# Mutations in a minibinder against TsaE

The target is tRNA threonylcarbamoyladenosine biosynthesis protein TsaE from Candidatus Gottesmanbacteria.

Target sequence: MPVYITNNQRQTFDLGKKLAPSLQGREVLALYGELGAGKTSLISGIINYFIPSKRVLSPTFIIVRHYYPRNKPVKKIIHADLYRLNKLIEISGLGLTEYFNNPSTVMLIEWADRMKKLLPTKRTDIFFKIKSENTREIKIEFNSLNPLN

Starting binder sequence: MLSKKDFKKLKKGLKEIKKEYGKKVKFSMEQGEYLKLYVKVRKKGTKEYAELIVEFKNSNGYVQIRILEDDVINIVKNVDDLIGFLREFIEEN

Backbone model:
């Protein structure tokens, strides 16, 4: 289980760019951690790898964003930020579960604990911990949640 | 399809935006398979327009509010957030 230490926002972004080539489709990355822990920075690095010209902002009102990389095996990246959603019914209305197992789609979910049982059992969990003002700990667990049913 | 309550909220919000911004913004709606809202915002200091298409698309028993911007699809939670997004879009141009 890899654990990474980053000491600024740029290093977290660069970690995302470094991880991105391993994404081939069907991956669901579930990101967990406090506000300001680096989730969006990591995602920005991932998306920058696939679409270098595309800006990634923390949108006030946008809950889900679909990106369409070109010239890559991954044809769609779905970025969801569930910070503002509290009820499972609201999350179900976003239609995210329709894209689980889509062969050319990568899904990046911030505040993924809000999904509860809607998350697929086969996923990558990424845990962000604030260690100090500028230092973050980023732990990656592949297929880490498998309630057997 | 939007509920009667949500459609009324949408029309009210668009009317308030139009009253506030005047000729800076234009709205038009088209009902086909699903409702579409066309938004044009006059760019500051020009006669050119920034444009958006908003789709209200049924998906698995829910109505998704989808904002089409070039080759990106953005989804907002509800009509209130759509109105908030539109205000920010207008102010940015």
């Amino acid at each position: 289980m890899p654990v990474y230490i980053t000491n600024n926002q740029r290093q977290t972004f660069d970690l995302g760019k470094k991880l991105a080539p391993s994404l081939q489709g069907r991956e669901v990355l579930a990101l967990y951690g406090e506000l300001g822990a680096g989730k969006t920075s990591l995602i920005s690095g991932i998306i920058n790898y696939f679409i270098p010209s595309k800006r990634v902002l923390s949108p006030t009102f946008i809950i889900v964003r679909h990106y369409y990389p070109r010239n890559k095996p991954v044809k769609k990246i779905i970025h969801a930020d569930l910070y503002r959603l509290n009820k499972l019914i609201e999350i179900s209305g976003l239609g995210l579960t329709e894209y689980f197992n889509n062969p050319s789609t990568v899904m990046l979910i911030e505040w993924a604990d809000r999904m509860k049982k809607l998350l697929p059992t086969k996923r990558t969990d990424i845990f962000f911990k604030i260690k100090s003002e500028n230092t973050r700990e980023i732990k990656i667990e592949f297929n880490s949640l498998n309630p057997l049913n | 399809m939007l509920s009667k309550k949500d459609f009324k909220k949408l029309k009210k919000g668009l009317k308030e935006i139009k009253k506030e911004y005047g000729k800076k913004v234009k709205f038009s709606m088209e009902q086909g398979e699903y409702l579409k809202l066309y938004v044009k915002v006059r760019k500051k200091g020009t006669k050119e327009y920034a444009e958006l298409i908003v789709e209200f698309k049924n998906s698995n028993g829910y109505v998704q509010i989808r904002i089409l911007e070039d080759d990106v699809i953005n989804i907002v939670k509800n009509v209130d957030d759509l109105i908030g997004f539109l205000r920010e879009f207008i102010e940015e141009n």

All structures and binding effects described here are computed predictions that only experiments could confirm.

## V72->E + I73->D

Predicted affinity decreases with V72->E + I73->D, both in binder strand 5. V72 rests against target K54, R65 and Y67, whereas glutamate makes only a salt bridge to K54. Aspartate at 73 keeps the backbone hydrogen bond and packing with target H66, but trades packing against target Y68 for a hydrogen bond. The new polar contacts probably do not repay the lost packing, and the starting binder remains the working design.

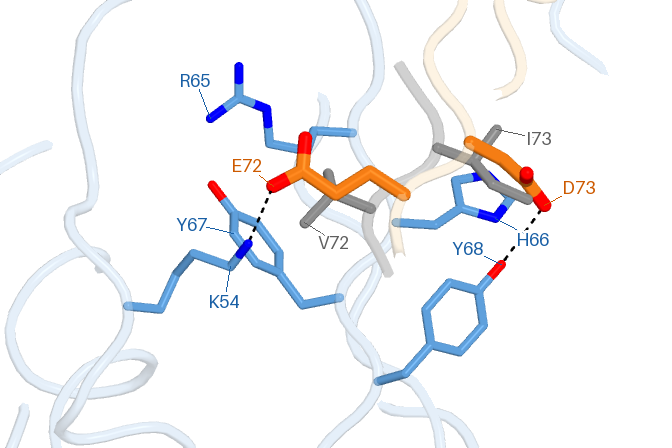
V72->E + I73->D, with old side chains in gray, new ones in orange, and target K54, R65, H66, Y67 and Y68 in blue. The close-ups each come from a single predicted structure, whose polar contacts are dashed; the text counts only contacts that most of the models share.

## Y62->K + G84->E

Y62->K + G84->E is predicted to be severely damaging. Binder Y62, in strand 4, lies against target I89, S92 and G93, while binder G84, in helix 2, grazes target F61. The mutant cannot be placed reliably, so its contacts are unknown. Losing an aromatic ring or putting a charge beside phenylalanine could each contribute.

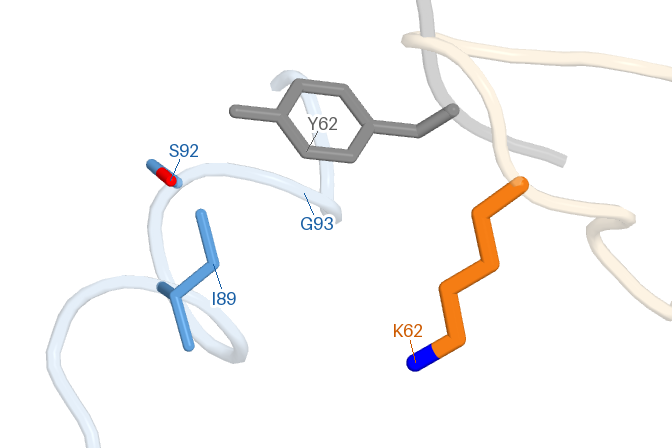
Y62->K with target I89, S92 and G93.

## Y62->I + D81->A

With Y62->I + D81->A, the modelled interface deteriorates. Isoleucine still reaches target I89 and G93 but loses S92, and alanine in helix 2 touches target F61 as the aspartate does. The smaller side chains may cover the target less fully, though their effects cannot be separated.

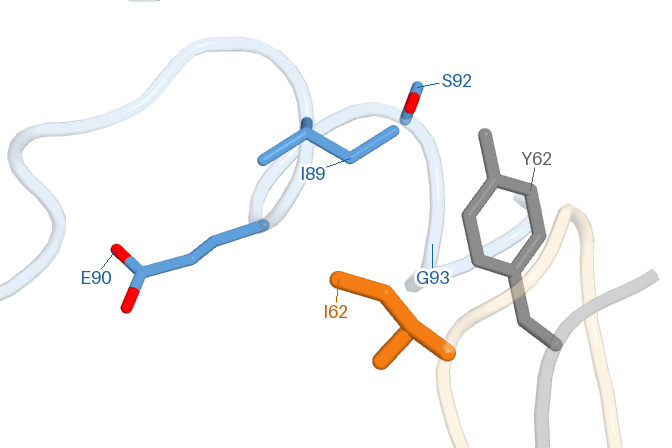
Y62->I with target I89, E90, S92 and G93.

## S59->N + G84->L

S59->N + G84->L decreases predicted affinity. Binder loop residue S59 only brushes target E98, as binder G84 does target F61. No dependable binding pose emerges for the mutant. Leucine might crowd a space that suits glycine, but such marginal contacts offer no firm explanation.

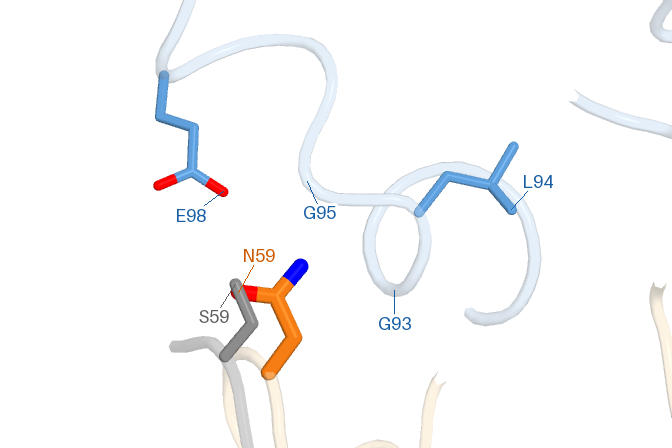
S59->N with target G93, L94, G95 and E98.

## I75->V + D81->A

The I75->V + D81->A pair is predicted to be damaging. In strand 5, binder I75 hydrogen-bonds backbone to backbone with target I63 and V64 and leans against V64, while binder D81 meets target F61. Both mutations shorten side chains, but the mutant's placement is uncertain and the cause stays unresolved.

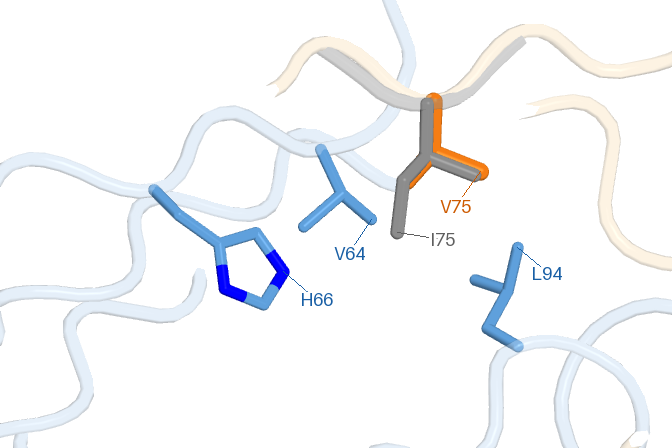
I75->V with target V64, H66 and L94.

## F7->Y

F7->Y is predicted to be tolerated, with essentially no change. Neither ring makes a lasting target contact from binder helix 1, so the added hydroxyl presumably has nothing to contribute. The working design keeps F7.

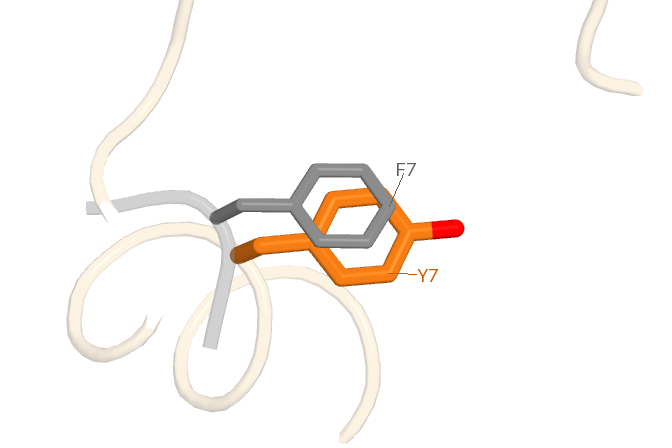
F7->Y, with no target residue close enough to draw.

## I67->D

Predicted affinity increases greatly with I67->D. The isoleucine, in binder strand 4, only skims target I62, and the aspartate has no consistent target contact.

The differences lie elsewhere. Binder N60 gains a hydrogen bond to the backbone of target G93, binder Y62 exchanges packing against target I89 for L94, and binder D70 gains a backbone hydrogen bond to target K54. Meanwhile, binder Q64 loses its hydrogen bond to the backbone of target L94, and binder D71 loses its salt bridge to target K54. This suggests that the binder settles differently on the target, although no direct contact explains the gain. The mutant becomes the working design.

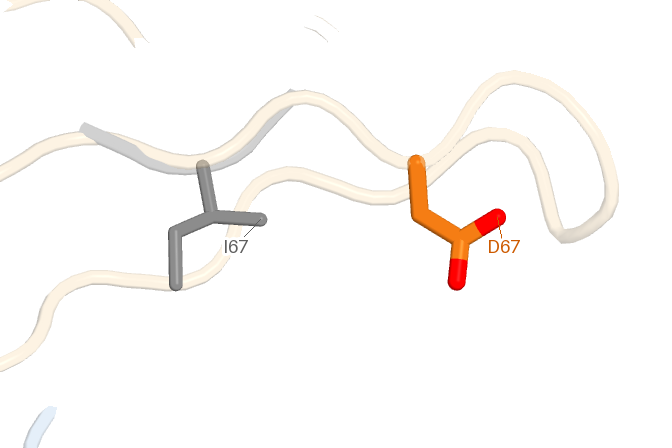
I67->D, with the old binder laid onto the new pose and no target residue near enough to draw.

## I75->M

I75->M leaves predicted affinity about unchanged. Methionine preserves the backbone hydrogen bonds to target I63 and V64 but gives up packing against V64. Strand pairing therefore seems to matter more here than that side-chain contact. The mutation is not carried forward.

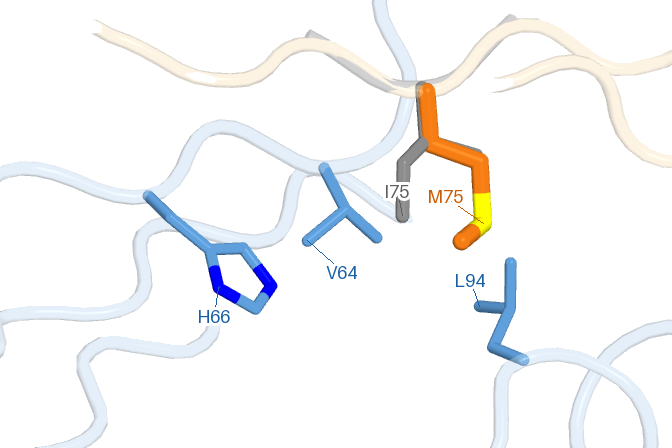
I75->M with target V64, H66 and L94.

## N74->R

The modelled interface deteriorates sharply with N74->R. Binder N74, within the paired strand, sits against target I62 and hydrogen-bonds to target R65. The mutant has no trustworthy pose. A long, positive side chain plausibly fits poorly here and repels the target's arginine.

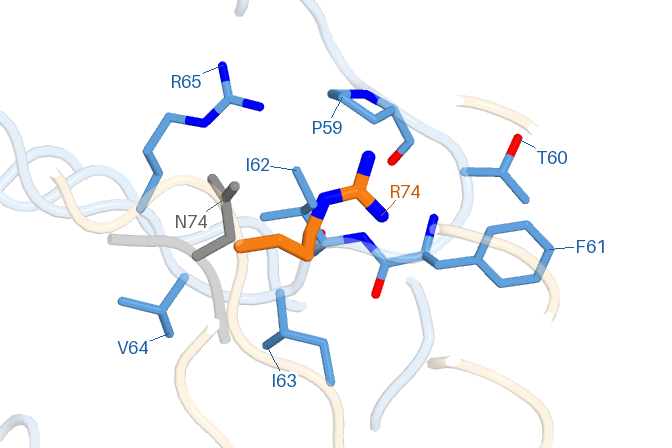
N74->R laid onto the earlier design's pose, with target P59 through R65.

## K77->Q + D81->E

K77->Q + D81->E causes a large decrease in predicted affinity. In the working design, loop residue K77 contacts target I63 and L85 and forms a salt bridge with target E90. Binder D81 touches target F61 and pairs with target R84. Glutamine removes a charge and glutamate moves another outward, so either could upset these pairings, but the mutant's pose is too uncertain to tell.

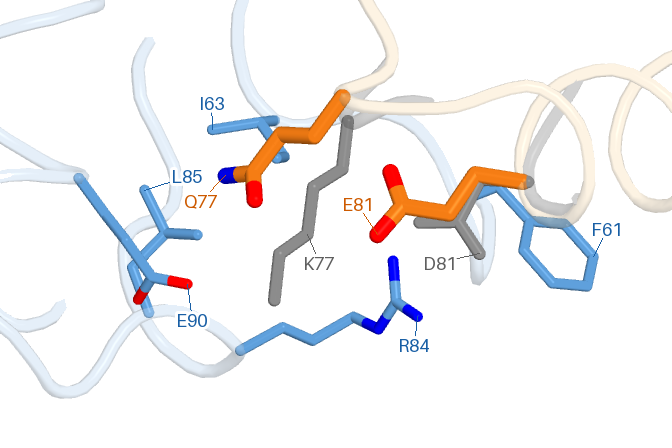
K77->Q + D81->E laid onto the earlier design's pose, with target F61, I63, R84, L85 and E90.

## I75->M + D81->Y

Together, I75->M + D81->Y are predicted to be damaging. Methionine again keeps the strand pairing without the packing. Tyrosine lies against target F61 and R84 but cannot form the salt bridge. Binder V76 also loses contact with target F61, and binder K77 with target I63. Since I75->M alone is tolerated, the tyrosine is the likelier cause, by itself or in combination.

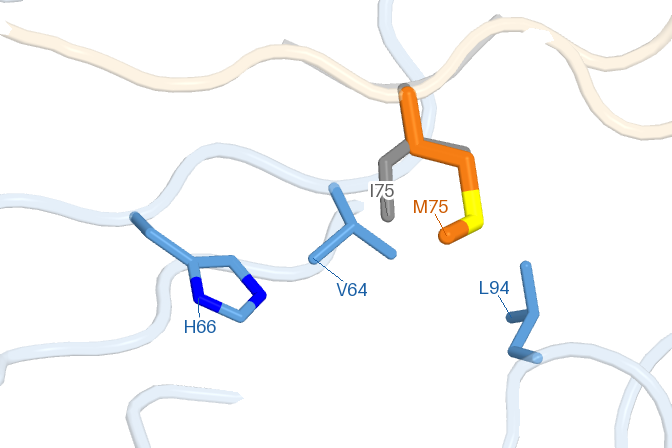
I75->M with target V64, H66 and L94.

## D70->Q + V72->T

The modelled interface improves with D70->Q + V72->T. Glutamine, in a binder loop, retains the backbone hydrogen bond to target K54 and adds a further hydrogen bond to that lysine. Threonine, branched like valine, preserves the packing against target R65 and Y67. Adding a polar contact without sacrificing packing may explain the gain, though neither mutation is tested alone. Both join I67->D in the working design.

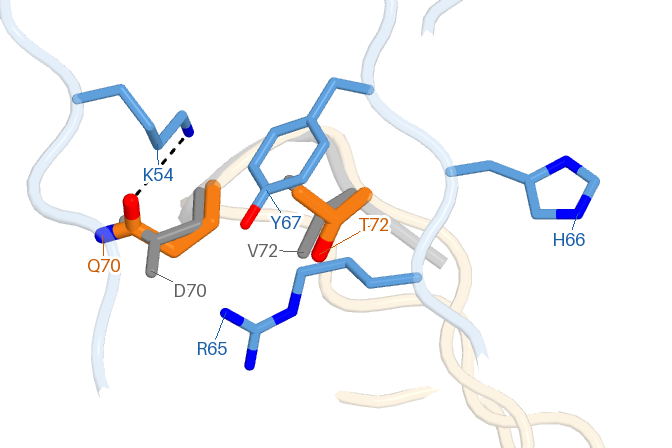
D70->Q + V72->T with target K54, R65, H66 and Y67.

## Y62->V + E88->V

Predicted affinity decreases steeply for Y62->V + E88->V. In the working design, Y62 hydrogen-bonds to the backbone of target E90 and covers target G93 and L94, which valine scarcely reaches. In helix 2, valine at 88 still meets target F61 but loses the glutamate's hydrogen bond to target T60. Binder N60 gains packing against target G93, while binder F85 loses target F61. Both valines appear to lack the necessary reach and polar groups.

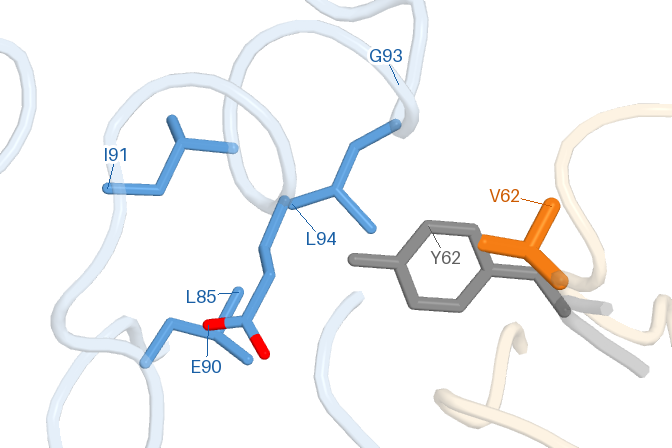
Y62->V with target L85, E90, I91, G93 and L94.

## N74->D + F85->P

N74->D + F85->P is predicted to be highly damaging. Aspartate keeps the packing against target I62 and R65 and turns the hydrogen bond with R65 into a salt bridge. Binder F85 touches target F61 and I62, but proline retains only F61. Binder V76 and E88 both lose target F61, and E88 also loses its bond to target T60. Distortion of helix 2 by proline is a plausible cause, although a cost from the aspartate cannot be excluded.

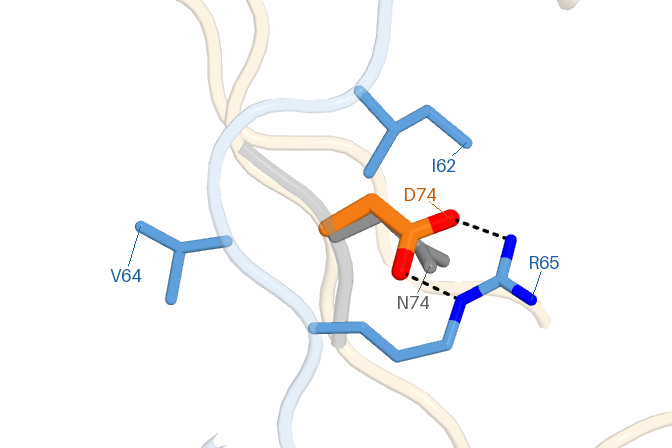
N74->D with target I62, V64 and R65.

## Y62->K

With Y62->K alone, the modelled interface deteriorates greatly. Lysine still contacts target L94 but loses target G93 and the hydrogen bond to the backbone of target E90. This suggests that a flexible, charged chain cannot replace the tyrosine's flat ring and hydroxyl. The working design keeps Y62.

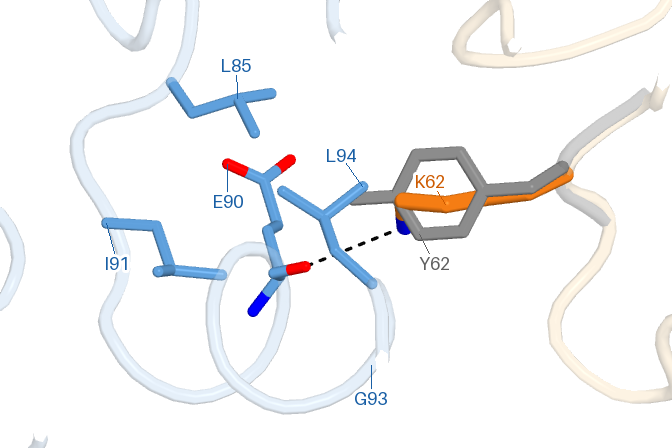
Y62->K with target L85, E90, I91, G93 and L94.

## The resulting design and what TsaE wants

The best design carries I67->D + D70->Q + V72->T. Its predicted affinity is far higher than the starting binder's, and its interface is modelled with confidence.

Final binder sequence: MLSKKDFKKLKKGLKEIKKEYGKKVKFSMEQGEYLKLYVKVRKKGTKEYAELIVEFKNSNGYVQIRDLEQDTINIVKNVDDLIGFLREFIEEN

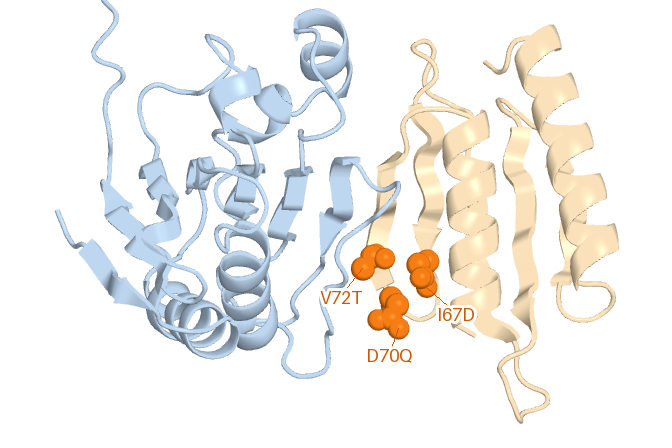
The final complex, with the target in pale blue, the binder in pale orange and side chains that differ from the start as orange spheres.

The predictions favor a binder strand whose backbone, at positions 73 and 75, pairs with target I63, V64 and H66. Along it, they favor threonine at 72 for packing against target R65 and Y67, isoleucine at 73 against target H66 and Y68, and a compact polar side chain at 74 facing target R65. Position 75 accepts isoleucine or methionine. Glutamine at 70, beside target K54, is favored together with T72, and aspartate at 67 appears to help indirectly.

Around this strand, the models favor tyrosine at binder position 62 against target E90, G93 and L94, and hydrophobic binder V76 and F85 over target F61 and I62. Binder D71, K77 and D81 supply opposite charges to target R70, E90 and R84, respectively, while binder E88 hydrogen-bonds to target T60.

The predictions argue most directly against lysine at binder position 62 and arginine at 74. On the weaker evidence of paired mutations, they also disfavor smaller aliphatic residues at 62, acids at 72 and 73, replacing K77, D81 or E88, enlarging G84, and proline in helix 2.